An antibody Fv against ribosomal protein S18 acetylase RimI

The starting design was an antibody Fv modelled on ribosomal protein S18 acetylase RimI from Cohaesibacter. Its VH loops lay across target helices, while VL reached over a neighbouring loop. Residues are numbered sequentially along each chain, without an antibody numbering scheme.

Target sequence: MSYRLRSATLSDFEALVHLSVLSFSSGLSGAYAPDLIEQSVPFISQVSKPLIQSGQLYVAEADDDLLVGAGGWSRDYHGLPSVAGVGHIRQFVVHPDWMRHGIGRALFDRCLNAAPDIVQFDCQASLSGMSFYHSLGFEAVCEDEVELPNGIIFPTYLMRYCRPADR

Starting design: VH: QVQLQQSGAELVRPGTSVKMSCKAAGYTLDVLFMGWIKQRPGHGLEWIGDIYPNTRLSNYNEKFKVKATLTADTSSVTAYMQLSSLTSEDSAIYYCTRGLINIFQYWGQGTLVTVSA VL: DIVMTQSPSSLAMSVGQKVTLSCKSSQSLYNSLSDDDSVAWYQQKPGQSPKMLVYFVDLRHSGVPDRFIGSGSGTDFTLTISSVQAEDLADYFCQQLFWTPTTFGAGTKLELK

Computed backbone of the complex, before any changes:
């Protein structure tokens, strides 16, 4: 199975939401209660129009224009001022049928190559995504959470990647 | 192209229940929500709730949580809404919608419900 | 619930004129999950179902003419029709699309002079 990476465009918006819903619907089991997953997925699968417009959201595209992965990065996060050398990992998802094909790593490598001035990447990871980020070299920092608009608290973990010191 | 076919108008008596349907056709996005909107003259548009047909997860406006029951048949991509204990305040046009969460991209033709003694 | 206040309540215009419709929310509509302001606009012609024009402030739905331009941020949002056509005579509703329950404005009626 083969795929290629490209930047997302606004024409991908609905397909990206679809991919995010599929990814979270299957990928969160085992780490979260089923009712919590069902109540959270519609909100945590939101896609950022500004991130797409920045050119810093990347997609993995298979044959027939099927999106099989997405992920990107930004300098700012939640409207907070940017910090020099610090970036944020954003909106990483992989199609459940395309897991273990190296898509997540390829997307992260694209982020690293696009942002040579970023020495630290932070990620608000789902509990089920922590093993993936560990495999990329992220370390767990502290418990975190997302308050959703329906009043539900969705537990997460702040994870951090630092570029190797011998640069 | 998405098309939403709603069931026909209903003339019903107070205290009874009514169940209406909305079938999606012509487009196969299986992650879109099906929602329900009430419209009465002088009261504008009110969101009742929505349902995700794949999992049948439903979300309700608290104002309608006792009044309305949302269900779905995932194989036919058909959503249903049952209104219970009908009163004259329930006389309205009820639209079904399909789209992303809270984004009502496509609308059915509406089902007129008239509650008359 | 977030209150959406539309102004004016009605407006009479001639074909070809620029129209600006206002929508103000009772709180900021920025949401950090999408990094965007959470506003949509709908058109409803007499006897018809509503039709979506724009969502997330300015993202046009498929088939919507480019004379319909959404803008704004925070609590203040506008829908501009750059050159009104006869078929644009309708009621226009804004909506906050993120917080539960999602809520609509009371509408602005656009009439032809």
């Amino acid at each position: 199975m083969s795929y290629r990476l490209r930047s997302a465009t606004l024409s991908d918006f609905e397909a990206l939401v679809h991919l995010s819903v599929l990814s979270f619907s299957s990928g969160l089991s085992g780490a979260y209660a089923p009712d919590l997953i069902e109540q959270s997925v519609p909100f945590i699968s939101q896609v950022s129009k500004p991130l797409i417009q920045s050119g810093q959201l990347y997609v993995a595209e298979a044959d027939d224009d099927l999106l099989v992965g997405a992920g990107g990065w930004s300098r700012d996060y939640h409207g907070l001022p940017s910090v020099a050398g610090v970036g944020h990992i954003r909106q990483f998802v992989v199609h459940p049928d395309w897991m273990r094909h190296g898509i997540g790593r390829a997307l992260f490598d694209r982020c690293l190559n696009a942002a040579p001035d970023i020495v630290q990447f932070d990620c608000q990871a789902s509990l089920s995504g922590m093993s993936f980020y560990h495999s990329l070299g992220f370390e767990a920092v502290c418990e975190d959470e997302v308050e959703l608009p329906n009043g539900i608290i969705f537990p997460t973990y702040l994870m951090r990647y630092c570029r190797p010191a011998d640069r | 192209q998405v098309q939403l076919q709603q069931s026909g108008a209903e003339l019903v008596r107070p205290g009874t229940s009514v169940k209406m349907s909305c079938k999606a056709a012509g487009y196969t996005l299986d992650v879109l929500f099906m929602g329900w909107i009430k419209q009465r003259p002088g009261h504008g548009l009110e969101w009742i709730g929505d349902i995700y047909p794949n999992t049948r997860l439903s979300n309700y406006n608290e104002k309608f949580k006792v009044k309305a029951t949302l269900t779905a048949d995932t194989s036919s991509v058909t959503a249903y809404m049952q209104l219970s204990s009908l009163t004259s305040e329930d006389s309205a046009i009820y639209y079904c919608t399909r789209g992303l969460i809270n984004i009502f991209q496509y609308w059915g033709q509406g089902t007129l419900v008239t509650v008359s003694a | 619930d977030i209150v959406m206040t539309q102004s004016p309540s009605s407006l009479a215009m001639s074909v070809g004129q620029k129209v600006t419709l206002s929508c103000k929310s009772s709180q900021s509509l920025y949401n950090s999950l999408s990094d965007d302001d959470s506003v949509a606009w709908y058109q409803q012609k007499p006897g018809q179902s509503p039709k979506m024009l724009v969502y997330f402030v300015d993202l046009r739905h498929s088939g919507v003419p480019d004379r319909f331009i959404g803008s704004g941020s925070g609590t203040d949002f506008t829908l501009t029709i750059s050159s009104v056509q006869a078929e644009d005579l309708a009621d226009y509703f804004c909506q906050q699309l993120f917080w539960t329950p999602t809520t609509f404005g009371a509408g602005t009626k656009l009439e032809l002079k």

VH CDR-H3 packed on target Val17, Pro42 and Phe43. On VL, a run of aspartates in CDR-L1 and another in CDR-L2 met target Lys49 and Arg90, and aromatic side chains rested on target Phe13 and Pro149. All structures and outcomes here came from computation, with nothing measured in an assay.

The first variant combined VL Ser32Gly and Asp35Thr. Ser32 had touched target His78, while Asp35 had hydrogen-bonded to target Ser48, packed on Pro50 and formed a salt bridge with Arg90. The predicted interaction was far weaker than that of the current lead, the starting design. No reliable pose emerged. Losing the charge pair may have mattered, but so may the extra flexibility of glycine.

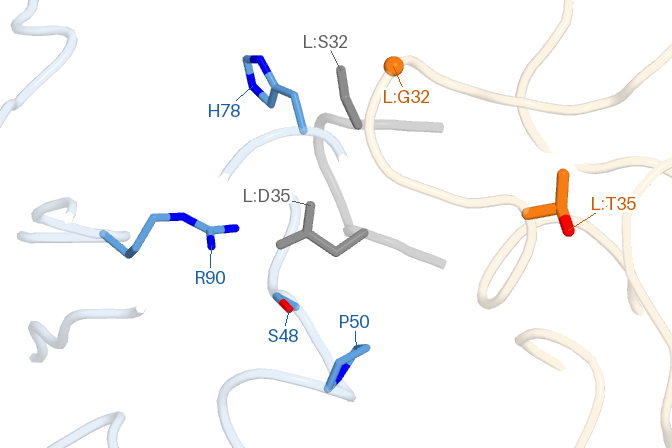
VL Asp35Thr and Ser32Gly overlaid on the earlier pose near target Ser48, Pro50, His78 and Arg90, with old side chains gray, new ones orange and target residues blue. Dashes in these pictures mark polar contacts in a single prediction; the discussion ignores those that don't recur across predictions.

Next came VH Asp30Thr with VL Asp35Gly. VH Asp30 had only grazed target His18, whereas VL Asp35 had the contacts just described. This variant was predicted to bind far less strongly than the current lead, and it could not be placed with confidence. Two poor results now shared the removal of VL Asp35, which suggested a role for it, although neither isolated it.

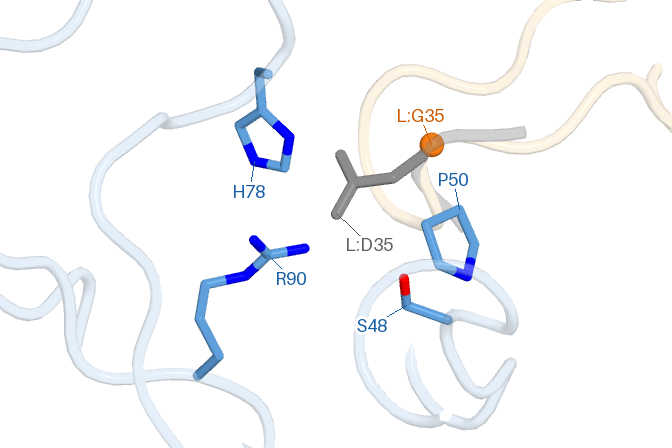
VL Asp35Gly with target Ser48, Pro50, His78 and Arg90.

VL Asp36Glu was paired with VL Tyr55Gly. Asp36 had salt-bridged target Lys49 and touched Pro50, and Tyr55, a framework residue, had packed on target Phe13. Applied to the current lead, the pair heavily disfavored modelled binding and left the pose uncertain. Glutamate kept the charge but lengthened the reach, while glycine removed a whole ring. Either could have been responsible.

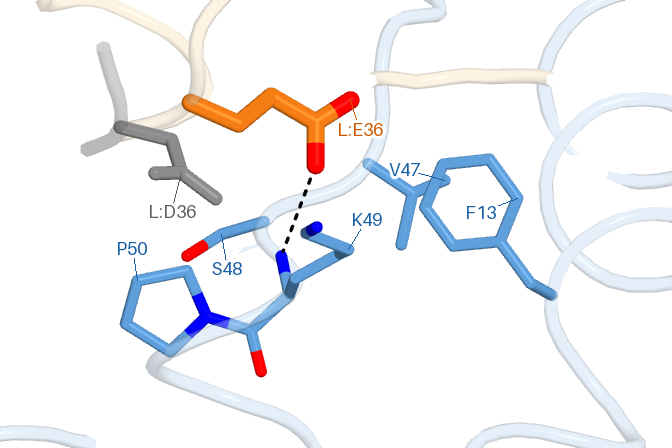
VL Asp36Glu with target Phe13, Val47, Ser48, Lys49 and Pro50.

VL Tyr55Leu changed that partner of target Phe13 on its own. Predicted binding dropped sharply, again without a dependable pose. Since leucine is also hydrophobic, the position probably needed the size or flat face of the ring, which would fit the glycine result too.

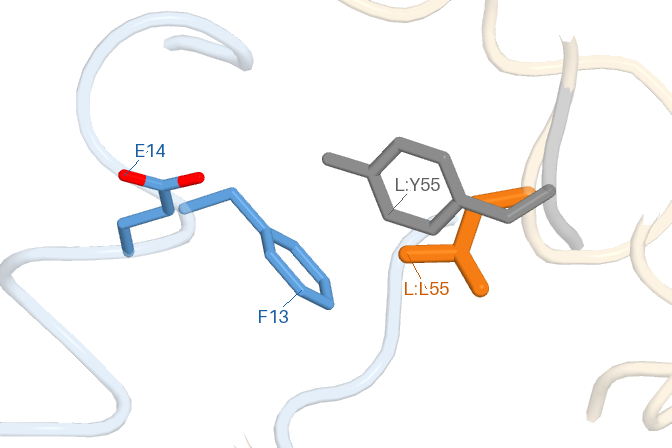
VL Tyr55Leu with target Phe13 and Glu14.

VL Phe98Leu replaced a CDR-L3 ring that had rested on target Gln46 and Pro149. It was expected to impair binding severely, and no convincing complex formed. Aromatic faces pack well against proline, and a smaller, branched leucine likely could not cover the same surface.

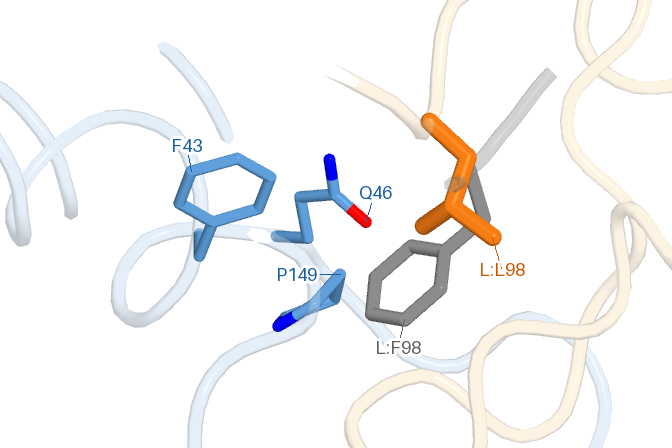
VL Phe98Leu with target Phe43, Gln46 and Pro149.

VL Asp58Ser came with VL Thr100Asn. Asp58 had formed a salt bridge with target Lys49, and Thr100 had brushed target Pro149 and Asn150. Computed affinity was far lower than the current lead's. Ser58 made only a hydrogen bond to the lysine, Asn100 found no stable partner, and VH Leu57 lost target Gln39. The missing charge pair was a plausible cause, though untested alone.

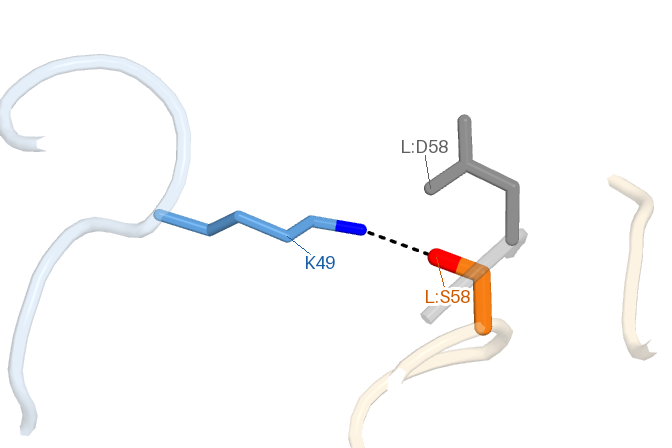
VL Asp58Ser with target Lys49.

VL Asp36Asn removed the charge from the residue that had paired with target Lys49 and touched Pro50. The modelled interaction gained strength, and this variant became the current lead. Asn36 hydrogen-bonded to the target backbone at Val47 and Lys49, while VL Leu33 picked up target Val146 and VL Ser34 picked up Gln46. An amide can donate hydrogen bonds that a carboxylate cannot, which may have helped seat CDR-L1 in this design.

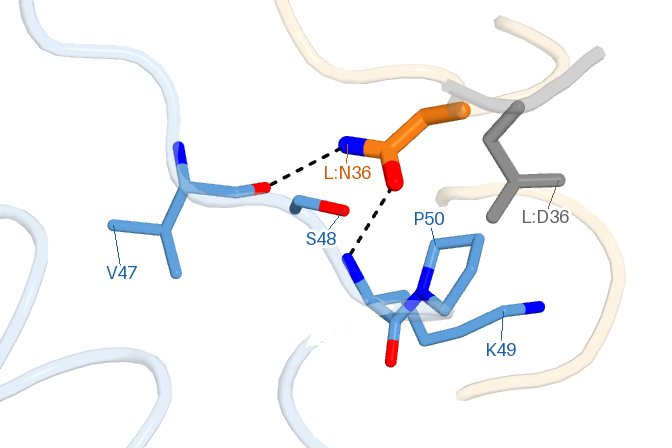
VL Asp36Asn with target Val47, Ser48, Lys49 and Pro50.

VL Ser32Asp and Ser34Leu followed. Ser32 had packed on target His78 and made a backbone hydrogen bond to it, and Ser34 had touched target Gln46 and made one to Ser48. Predicted binding was much weaker than for the current lead. Both backbone bonds survived, Leu34 added target Val47, and VL Tyr55 bonded to target Glu14, while Asp32 lost the His78 packing. These contacts hardly explained so large a fall. Extra charge in an acidic loop, or the bulk of leucine, may have contributed.

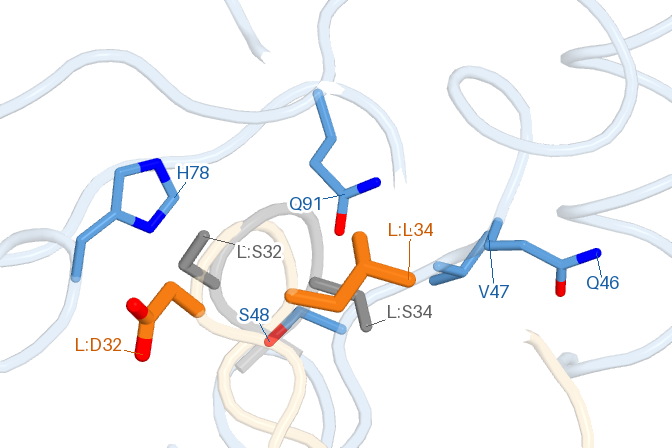
VL Ser34Leu and Ser32Asp with target Gln46, Val47, Ser48, His78 and Gln91.

VL Trp99Asn shrank a CDR-L3 residue that had packed on target Pro149. Applied to the current lead, it disfavored binding in the prediction. Asn99 still touched the proline, and a few contacts appeared elsewhere, but a small amide probably buried less of it than the indole had.

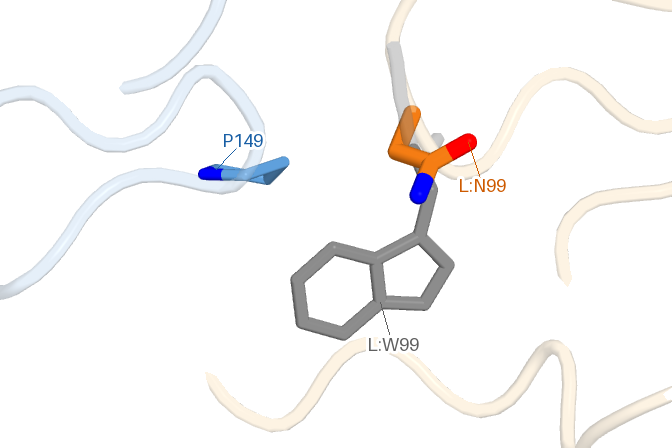
VL Trp99Asn with target Pro149.

VH Ile101Pro was tried with VL Ser34Thr. Ile101 had packed on target Pro42, and Ser34 still met target Gln46 and Ser48. Modelled binding rose, making this the current lead. Pro101 touched both Val21 and Pro42 of the target, and Thr34 kept the backbone bond while packing along target Gln46, Val47 and Ser48. VH Tyr52 gained target Val21 and Ser25, and VH Ser58 bonded to Glu38, although VL Ser32 lost its His78 packing. Proline may have stiffened CDR-H3 and threonine filled a small gap, but their shares could not be separated.

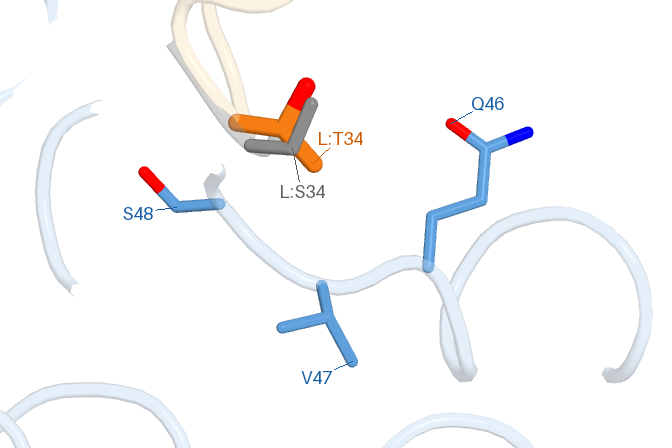
VL Ser34Thr with target Gln46, Val47 and Ser48.

VH Leu57Pro altered a CDR-H2 residue that had packed on target Glu38. It was predicted to make little difference to binding, and the lead stayed. Pro57 hardly reached the glutamate and VH Ser58 lost its bond there, while VH Val31 gained target Val21. Leucine had apparently contributed little, or the new contact offset the loss.

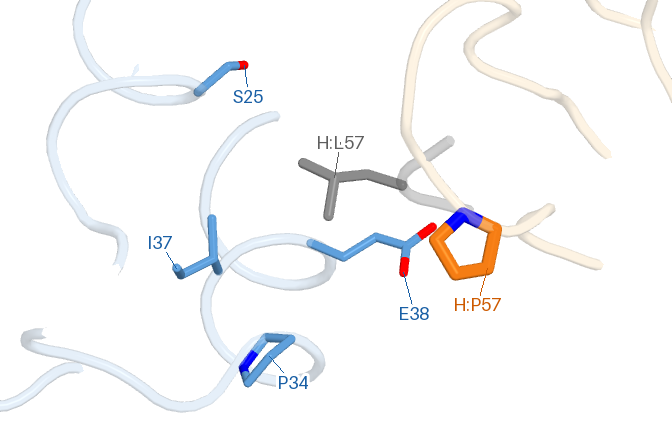
VH Leu57Pro with target Ser25, Pro34, Ile37 and Glu38.

VH Phe33Tyr and Leu57Met were made together. Phe33 had by then been resting on target Val21, and Leu57 on target Glu38. Computed affinity was higher, and this became the current lead. Tyr33 kept the valine contact, and Met57 spanned target Ser25, Glu38 and Val41. VH Asn59 also bonded to the Glu38 backbone, and VL Asn36 packed on target Lys49. Flexible methionine may have reached surface that leucine and proline missed, though the tyrosine could also have helped.

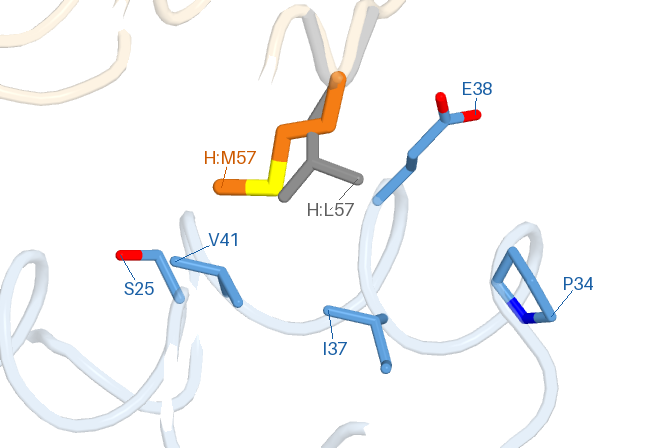
VH Leu57Met with target Ser25, Pro34, Ile37, Glu38 and Val41.

VH Leu100Phe was combined with VL Leu59Ile. Leu100 had packed on target Glu14, Val17 and His18, and Leu59 on target Leu10, Phe13 and Lys49. The predicted interaction lost a great deal of strength against the current lead. Phe100 no longer touched His18, and Ile59 no longer touched Leu10. VH Leu32, Tyr33 and Tyr52 also lost contacts along that target helix as other VH residues gained some. A bulkier ring or altered branching may have disturbed the fit.

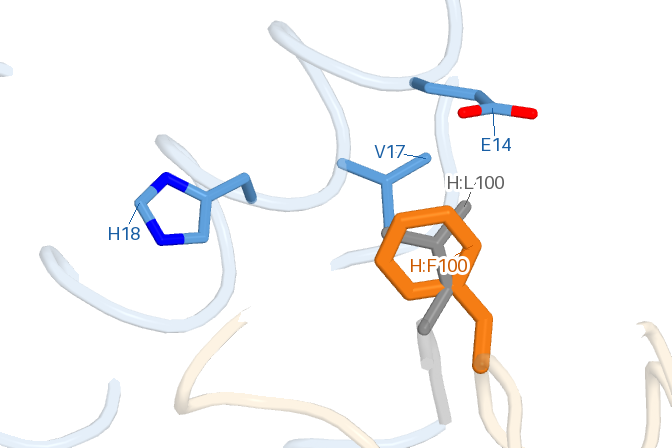
VH Leu100Phe with target Glu14, Val17 and His18.

VL Asn36Asp restored the original residue where asparagine had bonded to the target backbone at Val47 and Lys49 and packed on the lysine. The variant was predicted to bind about as strongly as the current lead, which was kept. The Lys49 salt bridge returned, VL Asn31, Phe98 and Trp99 gained contacts across target Pro149 to Gly151, and VL Asp35 lost Pro50. Asparagine's earlier advantage therefore seemed to depend on the surrounding design.

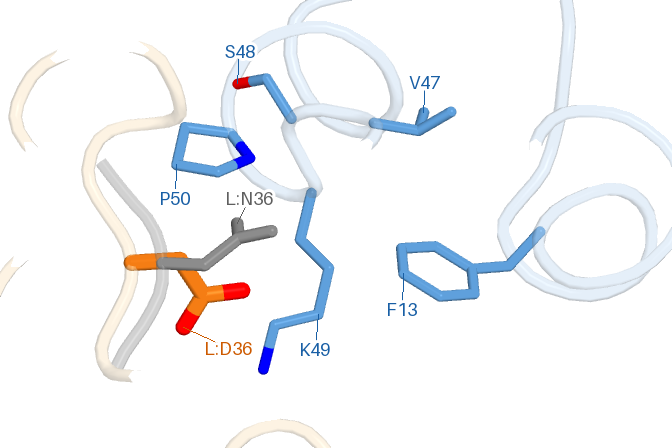
VL Asn36Asp with target Phe13, Val47, Ser48, Lys49 and Pro50.

The best design overall carried VH Phe33Tyr, Leu57Met and Ile101Pro with VL Ser34Thr and Asp36Asn. Its interface was modelled with confidence, and its predicted binding was far better than at the start.

Final design: VH: QVQLQQSGAELVRPGTSVKMSCKAAGYTLDVLYMGWIKQRPGHGLEWIGDIYPNTRMSNYNEKFKVKATLTADTSSVTAYMQLSSLTSEDSAIYYCTRGLPNIFQYWGQGTLVTVSA VL: DIVMTQSPSSLAMSVGQKVTLSCKSSQSLYNSLTDNDSVAWYQQKPGQSPKMLVYFVDLRHSGVPDRFIGSGSGTDFTLTISSVQAEDLADYFCQQLFWTPTTFGAGTKLELK

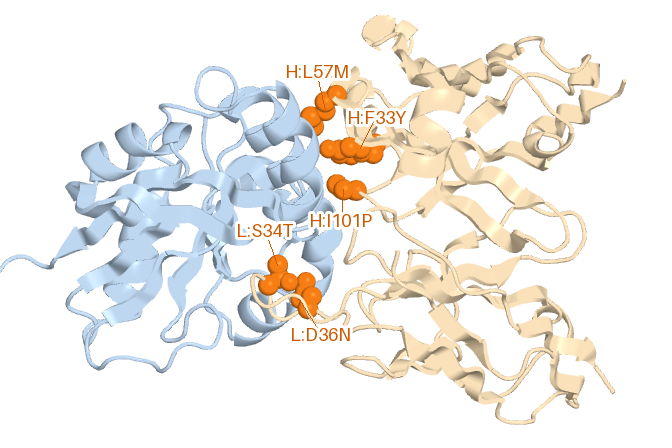
The whole final complex, with the target pale blue, the binder pale orange and side chains that differ from the start as orange spheres.

For this target, the predictions favored aromatic side chains at VL Tyr55, against target Phe13, and at VL Phe98 and Trp99, against target Pro149. Shrinking any of these alone was unfavorable. Beside target Lys49, VL position 36 accepted asparagine or aspartate. Evidence from paired swaps, which is less certain, favored keeping VL Asp35 and Asp58, a small threonine at VL 34 along the target loop, and the leucines at VH 100 and VL 59. It also favored VH Tyr33, Met57 and Pro101 over the target helices bearing Val21, Glu38 and Pro42. The changes to avoid were trimming the VL rings and, more tentatively, removing the charge at VL 35 or 58, crowding CDR-L1, or reshaping those two leucines.